The site on this PIN domain-containing protein from Bacillota poses a mixed chemical problem. Aromatic and aliphatic side chains, which gain from being buried, lie among aspartates and glutamates, which are costly to remove from water without a polar partner. A binder must accommodate both.

The target sequence is: MEYISSDTNVWIDFSVIGRTELPFRLPYTYIMNSDAIDDELLSPVGLCSELLRCGLVSVDLTIEEFDLAEEFGPRYPQLSIYDRIALAIAKVRKIVLLTGDGALRKAAKCESTLRRRQLQRLP

The starting binder is a nanobody (VHH): QVQLQESGGGLVQAGGSLRLSCAASGRTSSLYVMGWFRQAPGKEREFVATIKWLTEKTYYTDSVKGRFTISRDNAKNTVYLQMNSLKPDDTAVYYCAATYIPPSEATNEDDFEYWGQGTQVTVSS

Here is the predicted structure of the unmutated complex.
């Protein structure tokens, strides 16, 4: 099972086109931190519950991830706390970070974290 | 193991202000939530205000919204409760609380693992 840490914008983009199910047809498990889910997937109404039903996995931070997200603050002041959390998860768990955000991709490169801008072509 | 030490309580006239502090010592890295509960004489302990450490998201009980402000100082491992426009009904022992376990809304006392000794706040009319 291949795990992917994702930022929020991916899910908003798929919600805008009405195809939130498409990423879940790929052989990946998408994870996000519980606070990021609760705080950033508020709109449109129902997006959070739909994503969880489709298989989005909510995770809590480990101590190492928490501490790393705090370290990323001064290091990457342009990143939101939620982006820093997604990066910390990807780095500590050694999983791919899915993001379309240039600043987050640059930070991931600096941290030697695997990155993906786009999902593979969906069936 | 975390030790929590409250300070800043005392006697104040109605309409006045106090600032409570809670300093955390010991293993303080990765504390998920810190905050304040209070217990008035003859009543059960109740939620007042909490703050999530990383995101700084805050929660307040309705009776203190607009009057109390919770904040944190990451460098000092300290949370503050600025209490303005104090009323006699705010008279209570105020307890600092903290947890490493991520509660959903951070307002239920059962979710908190560590507690301070409490500091008395008395608001006279």
């Amino acid at each position: 099972m291949e795990y992917i840490s994702s930022d929020t914008n991916v899910w908003i983009d798929f919600s805008v086109i009405g195809r939130t199910e498409l990423p879940f047809r790929l052989p990946y498990t998408y994870i996000m931190n519980s606070d990021a889910i609760d705080d950033e997937l508020l709109s449109p109404v129902g997006l959070c519950s739909e994503l969880l039903r489709c298989g989005l996995v909510s995770v809590d931070l480990t101590i190492e991830e928490f501490d790393l997200a705090e370290e990323f603050g001064p290091r990457y002041p342009q990143l939101s706390i939620y982006d820093r959390i997604a990066l910390a998860i990807a780095k500590v768990r050694k999983i791919v970070l899915l993001t379309g955000d240039g600043a987050l991709r640059k930070a991931a490169k600096c941290e030697s974290t695997l990155r993906r801008r786009q999902l593979q072509r969906l069936p | 193991q975390v030790q929590l030490q409250e300070s800043g309580g005392g006697l104040v006239q109605a309409g006045g202000s106090l600032r409570l502090s809670c300093a955390a010592s010991g293993r303080t890295s990765s504390l998920y939530v810190m905050g304040w509960f209070r217990q008035a004489p003859g009543k059960e302990r109740e939620f007042v205000a909490t703050i999530k450490w990383l995101t700084e998201k805050t929660y307040y009980t309705d009776s203190v919204k607009g009057r109390f402000t919770i904040s944190r100082d990451n460098a000092k491992n300290t949370v503050y409760l600025q209490m303005n426009s104090l009323k006699p009904d705010d008279t209570a022992v105020y307890y600092c609380a903290a947890t490493y376990i991520p509660p959903s809304e951070a307002t239920n006392e059962d979710d908190f693992e560590y507690w301070g000794q409490g500091t008395q706040v008395t608001v006279s009319s």

Numbering runs sequentially along each chain, without an antibody scheme, and every mutation is in the binder, whose variable loops are CDR1, CDR2 and CDR3. All structures and effects on binding are computed, and none has been tested by experiment.

## Variant 1: positions 31 and 54

In p.Leu31Ile/p.Leu54Ile, two leucines change shape. Leu31 in CDR1 grazes target Phe66, while Leu54 in CDR2 rests against target Phe66, Glu70 and Ile81. The pair is computed to be strongly unfavorable relative to the start, and no reliable binding pose emerges. Branching closer to the backbone may spoil the fit, though neither mutation is isolated.

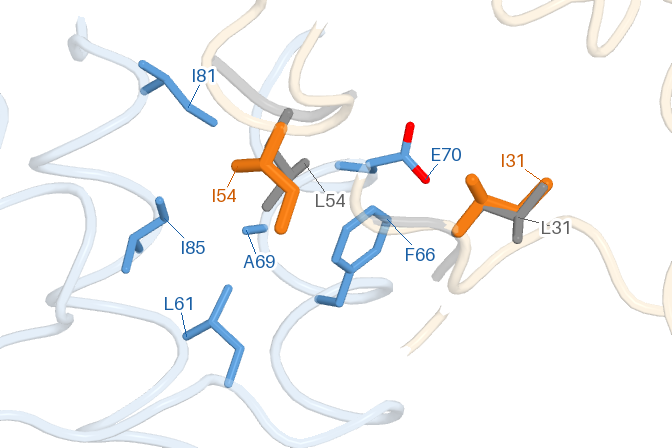
The p.Leu31Ile/p.Leu54Ile variant is laid onto the earlier pose, with old side chains gray, new ones orange, and target residues including Phe66, Glu70 and Ile81 blue. Here and below, any dashes link polar atoms that lie close in one sampled model; some don't hold up in repeat predictions, and the text doesn't count them.

## Variant 2: positions 27 and 54

The mutations p.Arg27Tyr/p.Leu54Pro replace the same CDR2 leucine and a CDR1 arginine that brushes target Ile63. By the model, this variant is far less likely to bind than the start. Its placement is uncertain, perhaps because proline shortens the hydrophobic reach and constrains the loop, although Tyr27 may contribute.

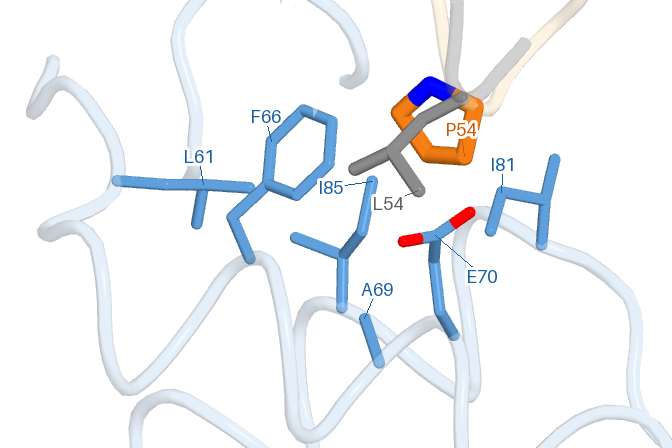
The p.Leu54Pro mutation is overlaid on the earlier pose near target Phe66, Glu70 and Ile81.

## Variant 3: position 32

In CDR1, p.Tyr32Asn removes a side chain that hydrogen-bonds to target Asp35 and leans on target Phe66. It is expected to reduce affinity, and no dependable complex is predicted. Asparagine can donate hydrogen bonds but is probably too short to stand in for tyrosine.

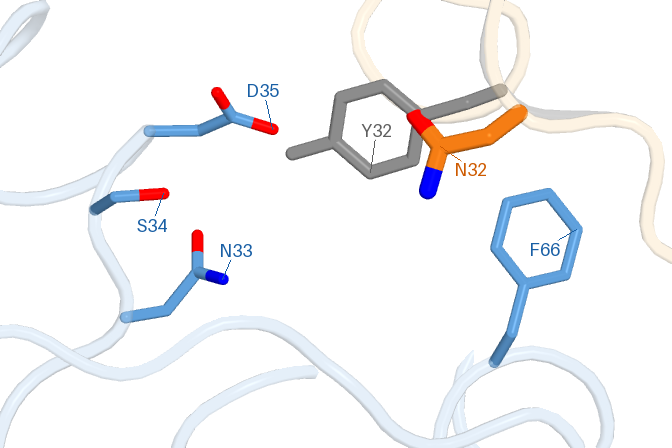
The p.Tyr32Asn site appears with target Asp35 and Phe66.

## Variant 4: position 30

With p.Ser30Gly, CDR1 gives up a serine that contacts target Ile63 and Phe66 and hydrogen-bonds to target Asp67. The calculation favors the change, making this the best design so far. Gly30 only skims target Phe66 and Asp67, so its contacts do not explain the gain. Glycine may allow a more comfortable backbone conformation.

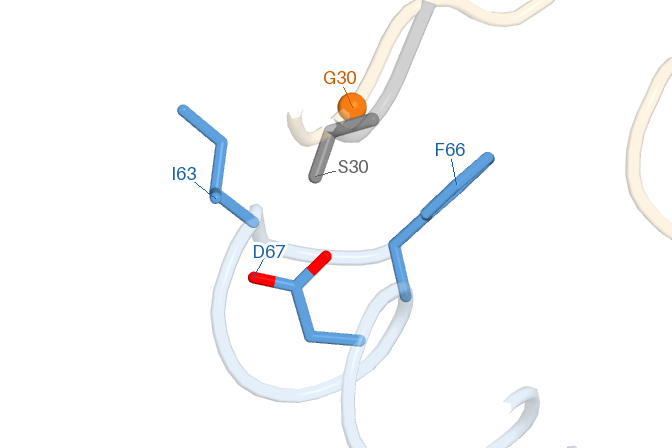
Target Ile63, Phe66 and Asp67 are drawn beside p.Ser30Gly.

## Variant 5: positions 55 and 102

On the Gly30 design, p.Thr55Ser/p.Pro102Gly trims a CDR2 threonine lying against target Ile81 and Tyr82 and a CDR3 proline against target Asp60. The combination is strongly disfavored by the calculation and yields no convincing pose. Losing a methyl group and loosening CDR3 could both contribute.

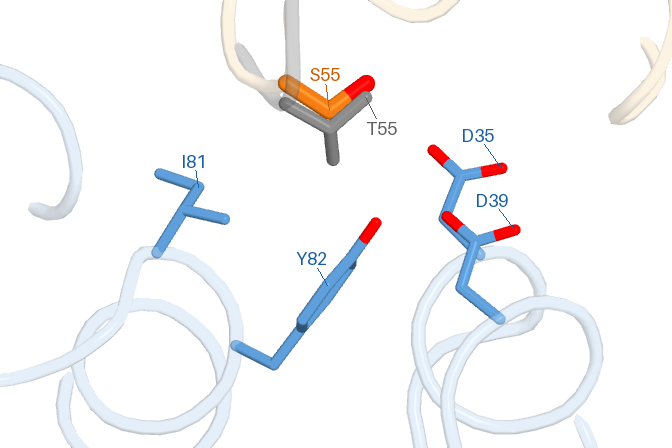
The p.Thr55Ser mutation is shown with target Asp35, Asp39, Ile81 and Tyr82.

## Variant 6: position 54

The mutation p.Leu54Tyr enlarges a residue now nestled among target Phe66, Glu70, Ile81 and Ile85. A large loss of affinity is expected, and the binder finds no clear placement. Tyrosine may be too bulky here. Together with the isoleucine and proline variants, this suggests a requirement for leucine's particular shape.

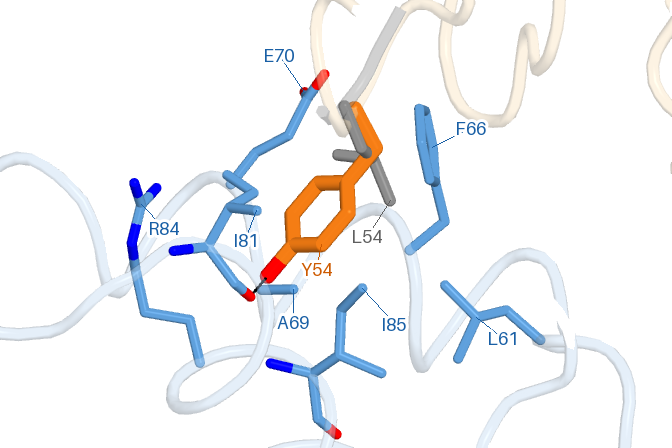
The p.Leu54Tyr variant is superimposed on the earlier pose, by target Phe66, Glu70, Ile81 and Ile85.

## Variant 7: positions 31 and 99

In p.Leu31Val/p.Thr99Asn, the leucine makes only glancing contact with target Phe66, and the CDR3 threonine has no persistent target partner. The pair is computed to be favorable and joins Gly30 in the best design so far. Neither new residue engages the target more closely, but binder Ile101 now settles against target Thr62, Ile63 and Phe66. The benefit may therefore come indirectly, through repositioning of CDR3.

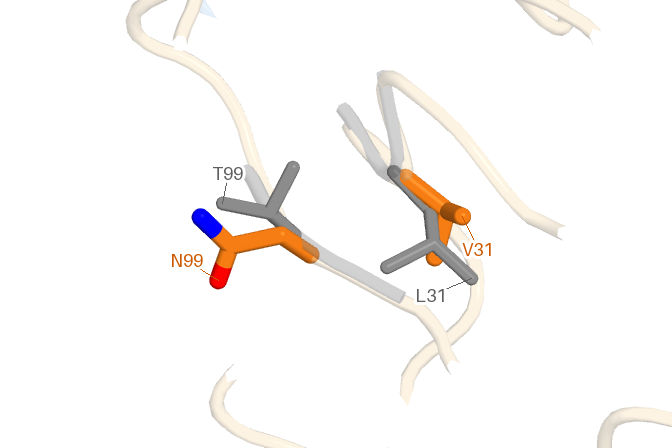
The p.Leu31Val/p.Thr99Asn mutations appear with no target residue near enough to draw.

## Variant 8: positions 53 and 101

Next comes p.Trp53Ala/p.Ile101Thr. Trp53 in CDR2 lies against target Phe66 and hydrogen-bonds to target Glu70, while Ile101 covers target Thr62, Ile63 and Phe66. The model makes binding much less likely than for variant 7.

Ala53 still meets target Phe66 but lacks the hydrogen bond, and Thr101 disengages. Binder Tyr32 shifts its packing from target Asp35 to Phe66, and binder Pro103 leaves target Asp60. Both mutations remove nonpolar surface, so either could be costly.

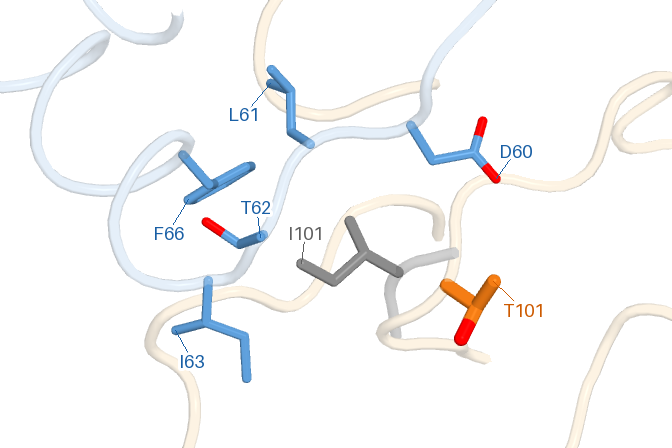
The p.Ile101Thr mutation is drawn with target Asp60, Thr62, Ile63 and Phe66.

## Variant 9: position 31

The reversal p.Val31Leu replaces a valine that lightly touches target Phe66. Predicted binding is essentially unchanged, and Val31 stays. Leucine makes the same marginal contact, which points to Asn99 as the likely source of the gain in variant 7.

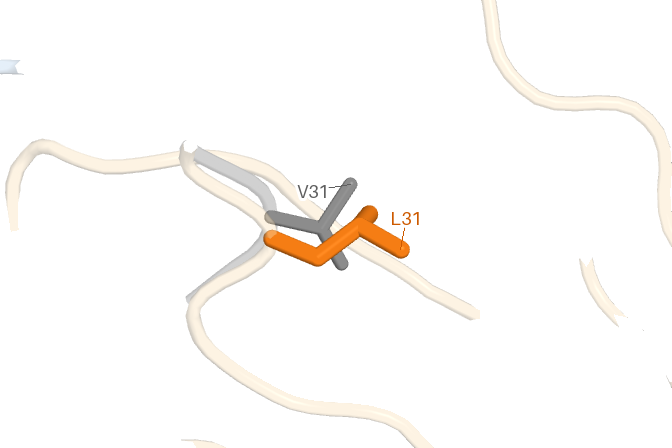
The p.Val31Leu site is shown with no target residue within drawing range.

## Variant 10: positions 31 and 101

Here p.Val31Leu/p.Ile101Thr combines that peripheral reversal with replacement of the isoleucine on target Thr62, Ile63 and Phe66. The calculation disfavors it. Leu31 still grazes target Phe66, Thr101 holds no lasting contact, and binder Pro103 loses target Asp60. Since the reversal alone is neutral, threonine is the probable cause.

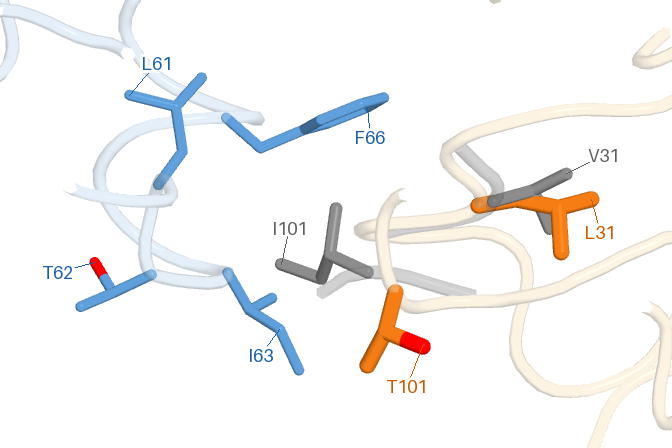
Target Thr62, Ile63 and Phe66 accompany p.Val31Leu/p.Ile101Thr.

## Variant 11: positions 101 and 106

In p.Ile101Thr/p.Ala106Val, the same interface isoleucine changes along with a CDR3 alanine that has no stable target contact. Affinity is expected to fall. Neither new residue holds onto the target, and binder Pro103 again parts from target Asp60. Added hydrophobic bulk at 106 apparently cannot replace that lost at 101.

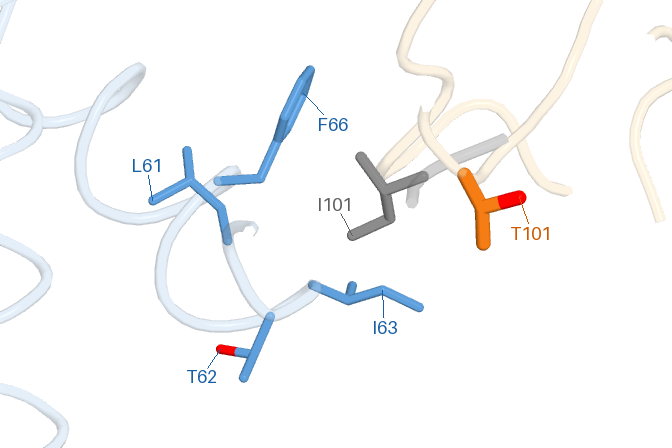
The p.Ile101Thr site is seen beside target Leu61, Thr62, Ile63 and Phe66.

## Variant 12: position 101

Now p.Ile101Thr alone alters the residue facing target Thr62, Ile63 and Phe66. It is computed to be strongly unfavorable. Thr101 again makes no sustained contact, suggesting that a smaller, polar side chain suits this largely nonpolar patch poorly. The contacts do not explain why the penalty exceeds those of variants 10 and 11.

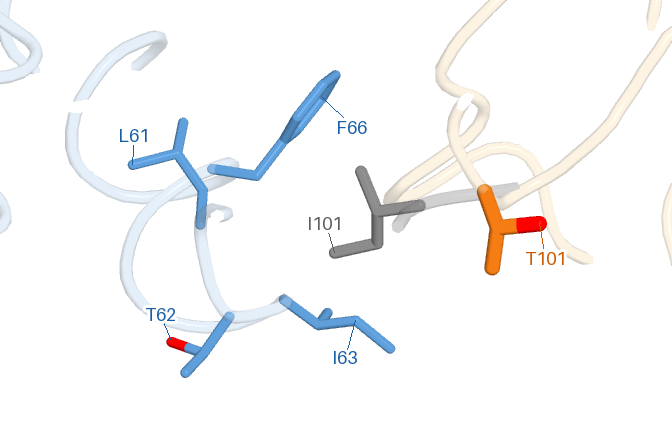
The single mutation p.Ile101Thr appears with target Thr62, Ile63 and Phe66.

## Variant 13: position 102

The mutation p.Pro102Gly removes the ring resting on target Asp60. This variant is less likely to bind, by the model. Gly102 disengages, and binder Ile101 loses target Thr62 and Ile63.

The salt bridge to target Asp39 passes from binder Lys57 to Lys52, which also presses against target Asp35, and binder Ser104 gains a hydrogen bond to target Asp38. These gains seem insufficient to offset the loss of a proline that probably braces CDR3.

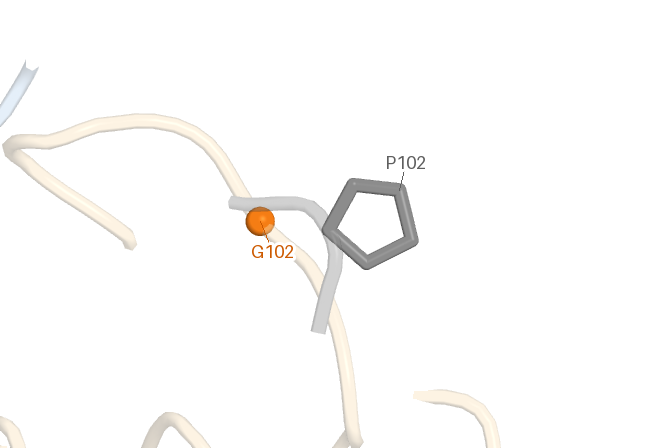
For p.Pro102Gly, the old binder is laid onto the new pose, with no target residue close enough to draw.

## Variant 14: position 55

With p.Thr55Asp, a carboxylate replaces the threonine touching target Ile81 and Tyr82. The calculation heavily disfavors it and gives no trustworthy pose. Repulsion from target Asp35 and Asp39 is plausible. Aspartate also lacks threonine's methyl group, as does the serine of variant 5.

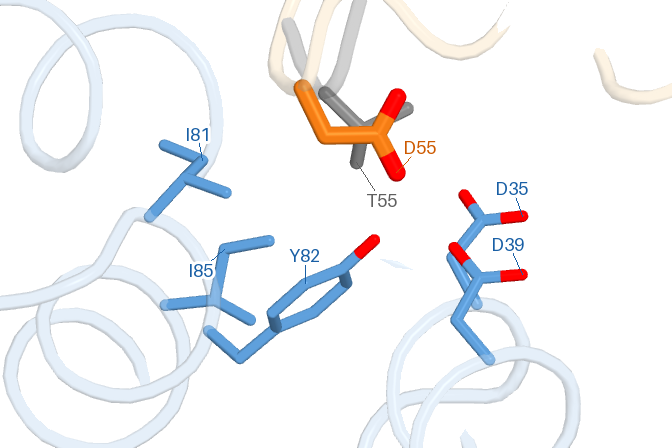
The p.Thr55Asp variant is placed on the earlier pose near target Asp35, Asp39, Ile81 and Tyr82.

## Variant 15: positions 29 and 102

The pair p.Ser29Lys/p.Pro102Val changes a CDR1 serine hydrogen-bonded to target Asp67 and the proline on target Asp60. It is expected to reduce affinity sharply. Lys29 lies against target Asp67 without a salt bridge, and Val102 scarcely reaches target Asp60.

Binder Trp53 loses its hydrogen bond to target Glu70, and binder Ile101 loses target Thr62. Binder Tyr32 moves its packing from target Asp35 to Phe66, while binder Lys57 gains packing against target Asp39. Either mutation could drive this rearrangement.

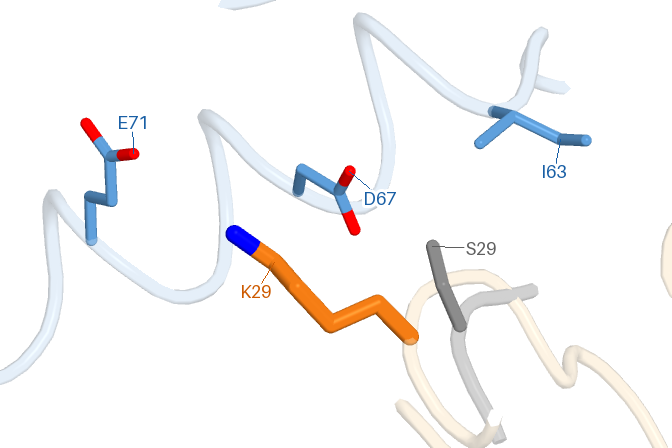
The p.Ser29Lys mutation is shown with target Ile63, Asp67 and Glu71.

## Variant 16: positions 32 and 102

In p.Tyr32Phe/p.Pro102Gly, the tyrosine both rests on and hydrogen-bonds to target Asp35, and the proline meets target Asp60. The result is computed to be very unfavorable. Phe32 only brushes target Asp35, and Gly102 disengages. Binder Leu54 loses target Ile85, and binder Ile101 loses target Thr62 and Ile63. The penalty exceeds that of p.Pro102Gly alone, suggesting that the tyrosine hydroxyl matters.

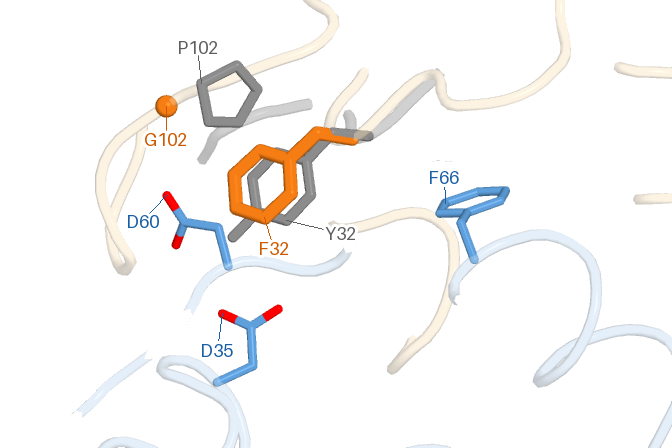
Target Asp35, Asp60 and Phe66 are drawn with p.Tyr32Phe/p.Pro102Gly.

## Variant 17: position 103

The mutation p.Pro103Asn replaces the other CDR3 proline lying on target Asp60. It is disfavored by the calculation. Asn103 makes only faint contact with target Ser34 and Asp60, and binder Ile101 loses target Thr62, again suggesting that proline keeps the loop in position.

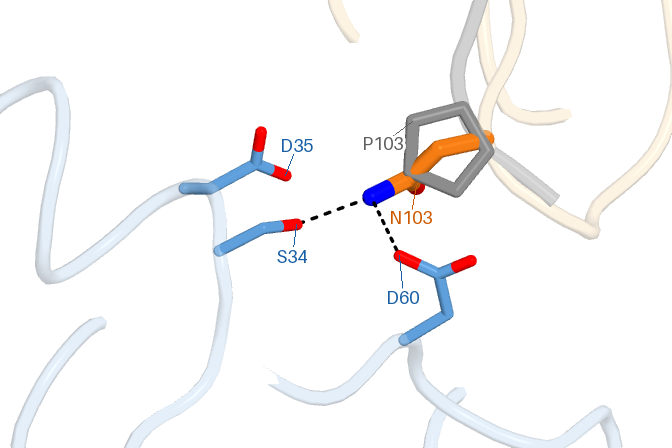
The p.Pro103Asn site appears with target Ser34, Asp35 and Asp60.

## What the target asks of a binder

The best design overall is variant 7, carrying p.Ser30Gly/p.Leu31Val/p.Thr99Asn. By the model it is far more likely to bind than the start, although its interface is predicted with only moderate confidence.

Its sequence is: QVQLQESGGGLVQAGGSLRLSCAASGRTSGVYVMGWFRQAPGKEREFVATIKWLTEKTYYTDSVKGRFTISRDNAKNTVYLQMNSLKPDDTAVYYCAANYIPPSEATNEDDFEYWGQGTQVTVSS

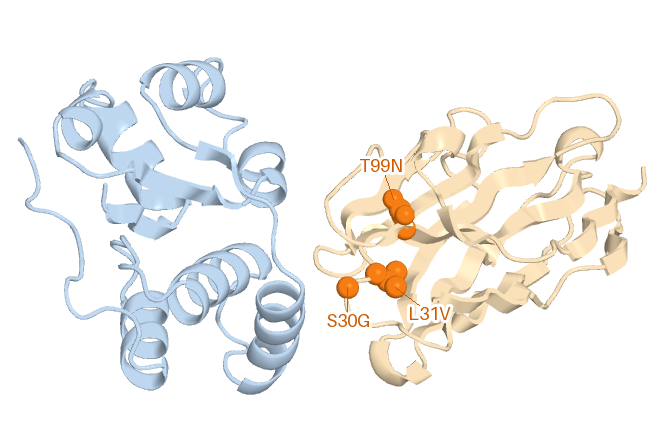
The final complex shows the target in pale blue and the binder in pale orange, with side chains that differ from the start as orange spheres.

The predictions favor closely fitted hydrophobic groups around target Phe66. Binder Trp53 lies against it, Leu54 extends to target Ile81 and Ile85, and Ile101 also covers target Thr62 and Ile63. Nearby, binder Thr55 supplies a small, uncharged partner for target Ile81 and Tyr82.

The surrounding acids receive hydrogen bonds from binder Ser29 to target Asp67, binder Tyr32 to target Asp35, and binder Trp53 and framework Asn74 to target Glu70. Binder Lys52, Lys57 and framework Arg72 form modeled salt bridges with target Asp35, Asp39 and Glu70, respectively, although no variant mutates these basic residues or Asn74.

For the binder's loops, the predictions favor glycine at 30, probably asparagine at 99, and prolines at 102 and 103 against target Asp60, with either valine or leucine at 31. They argue against reshaping Leu54, placing an acid at 55, shortening Tyr32 or removing its hydroxyl, making position 101 smaller and polar, and replacing the CDR3 prolines.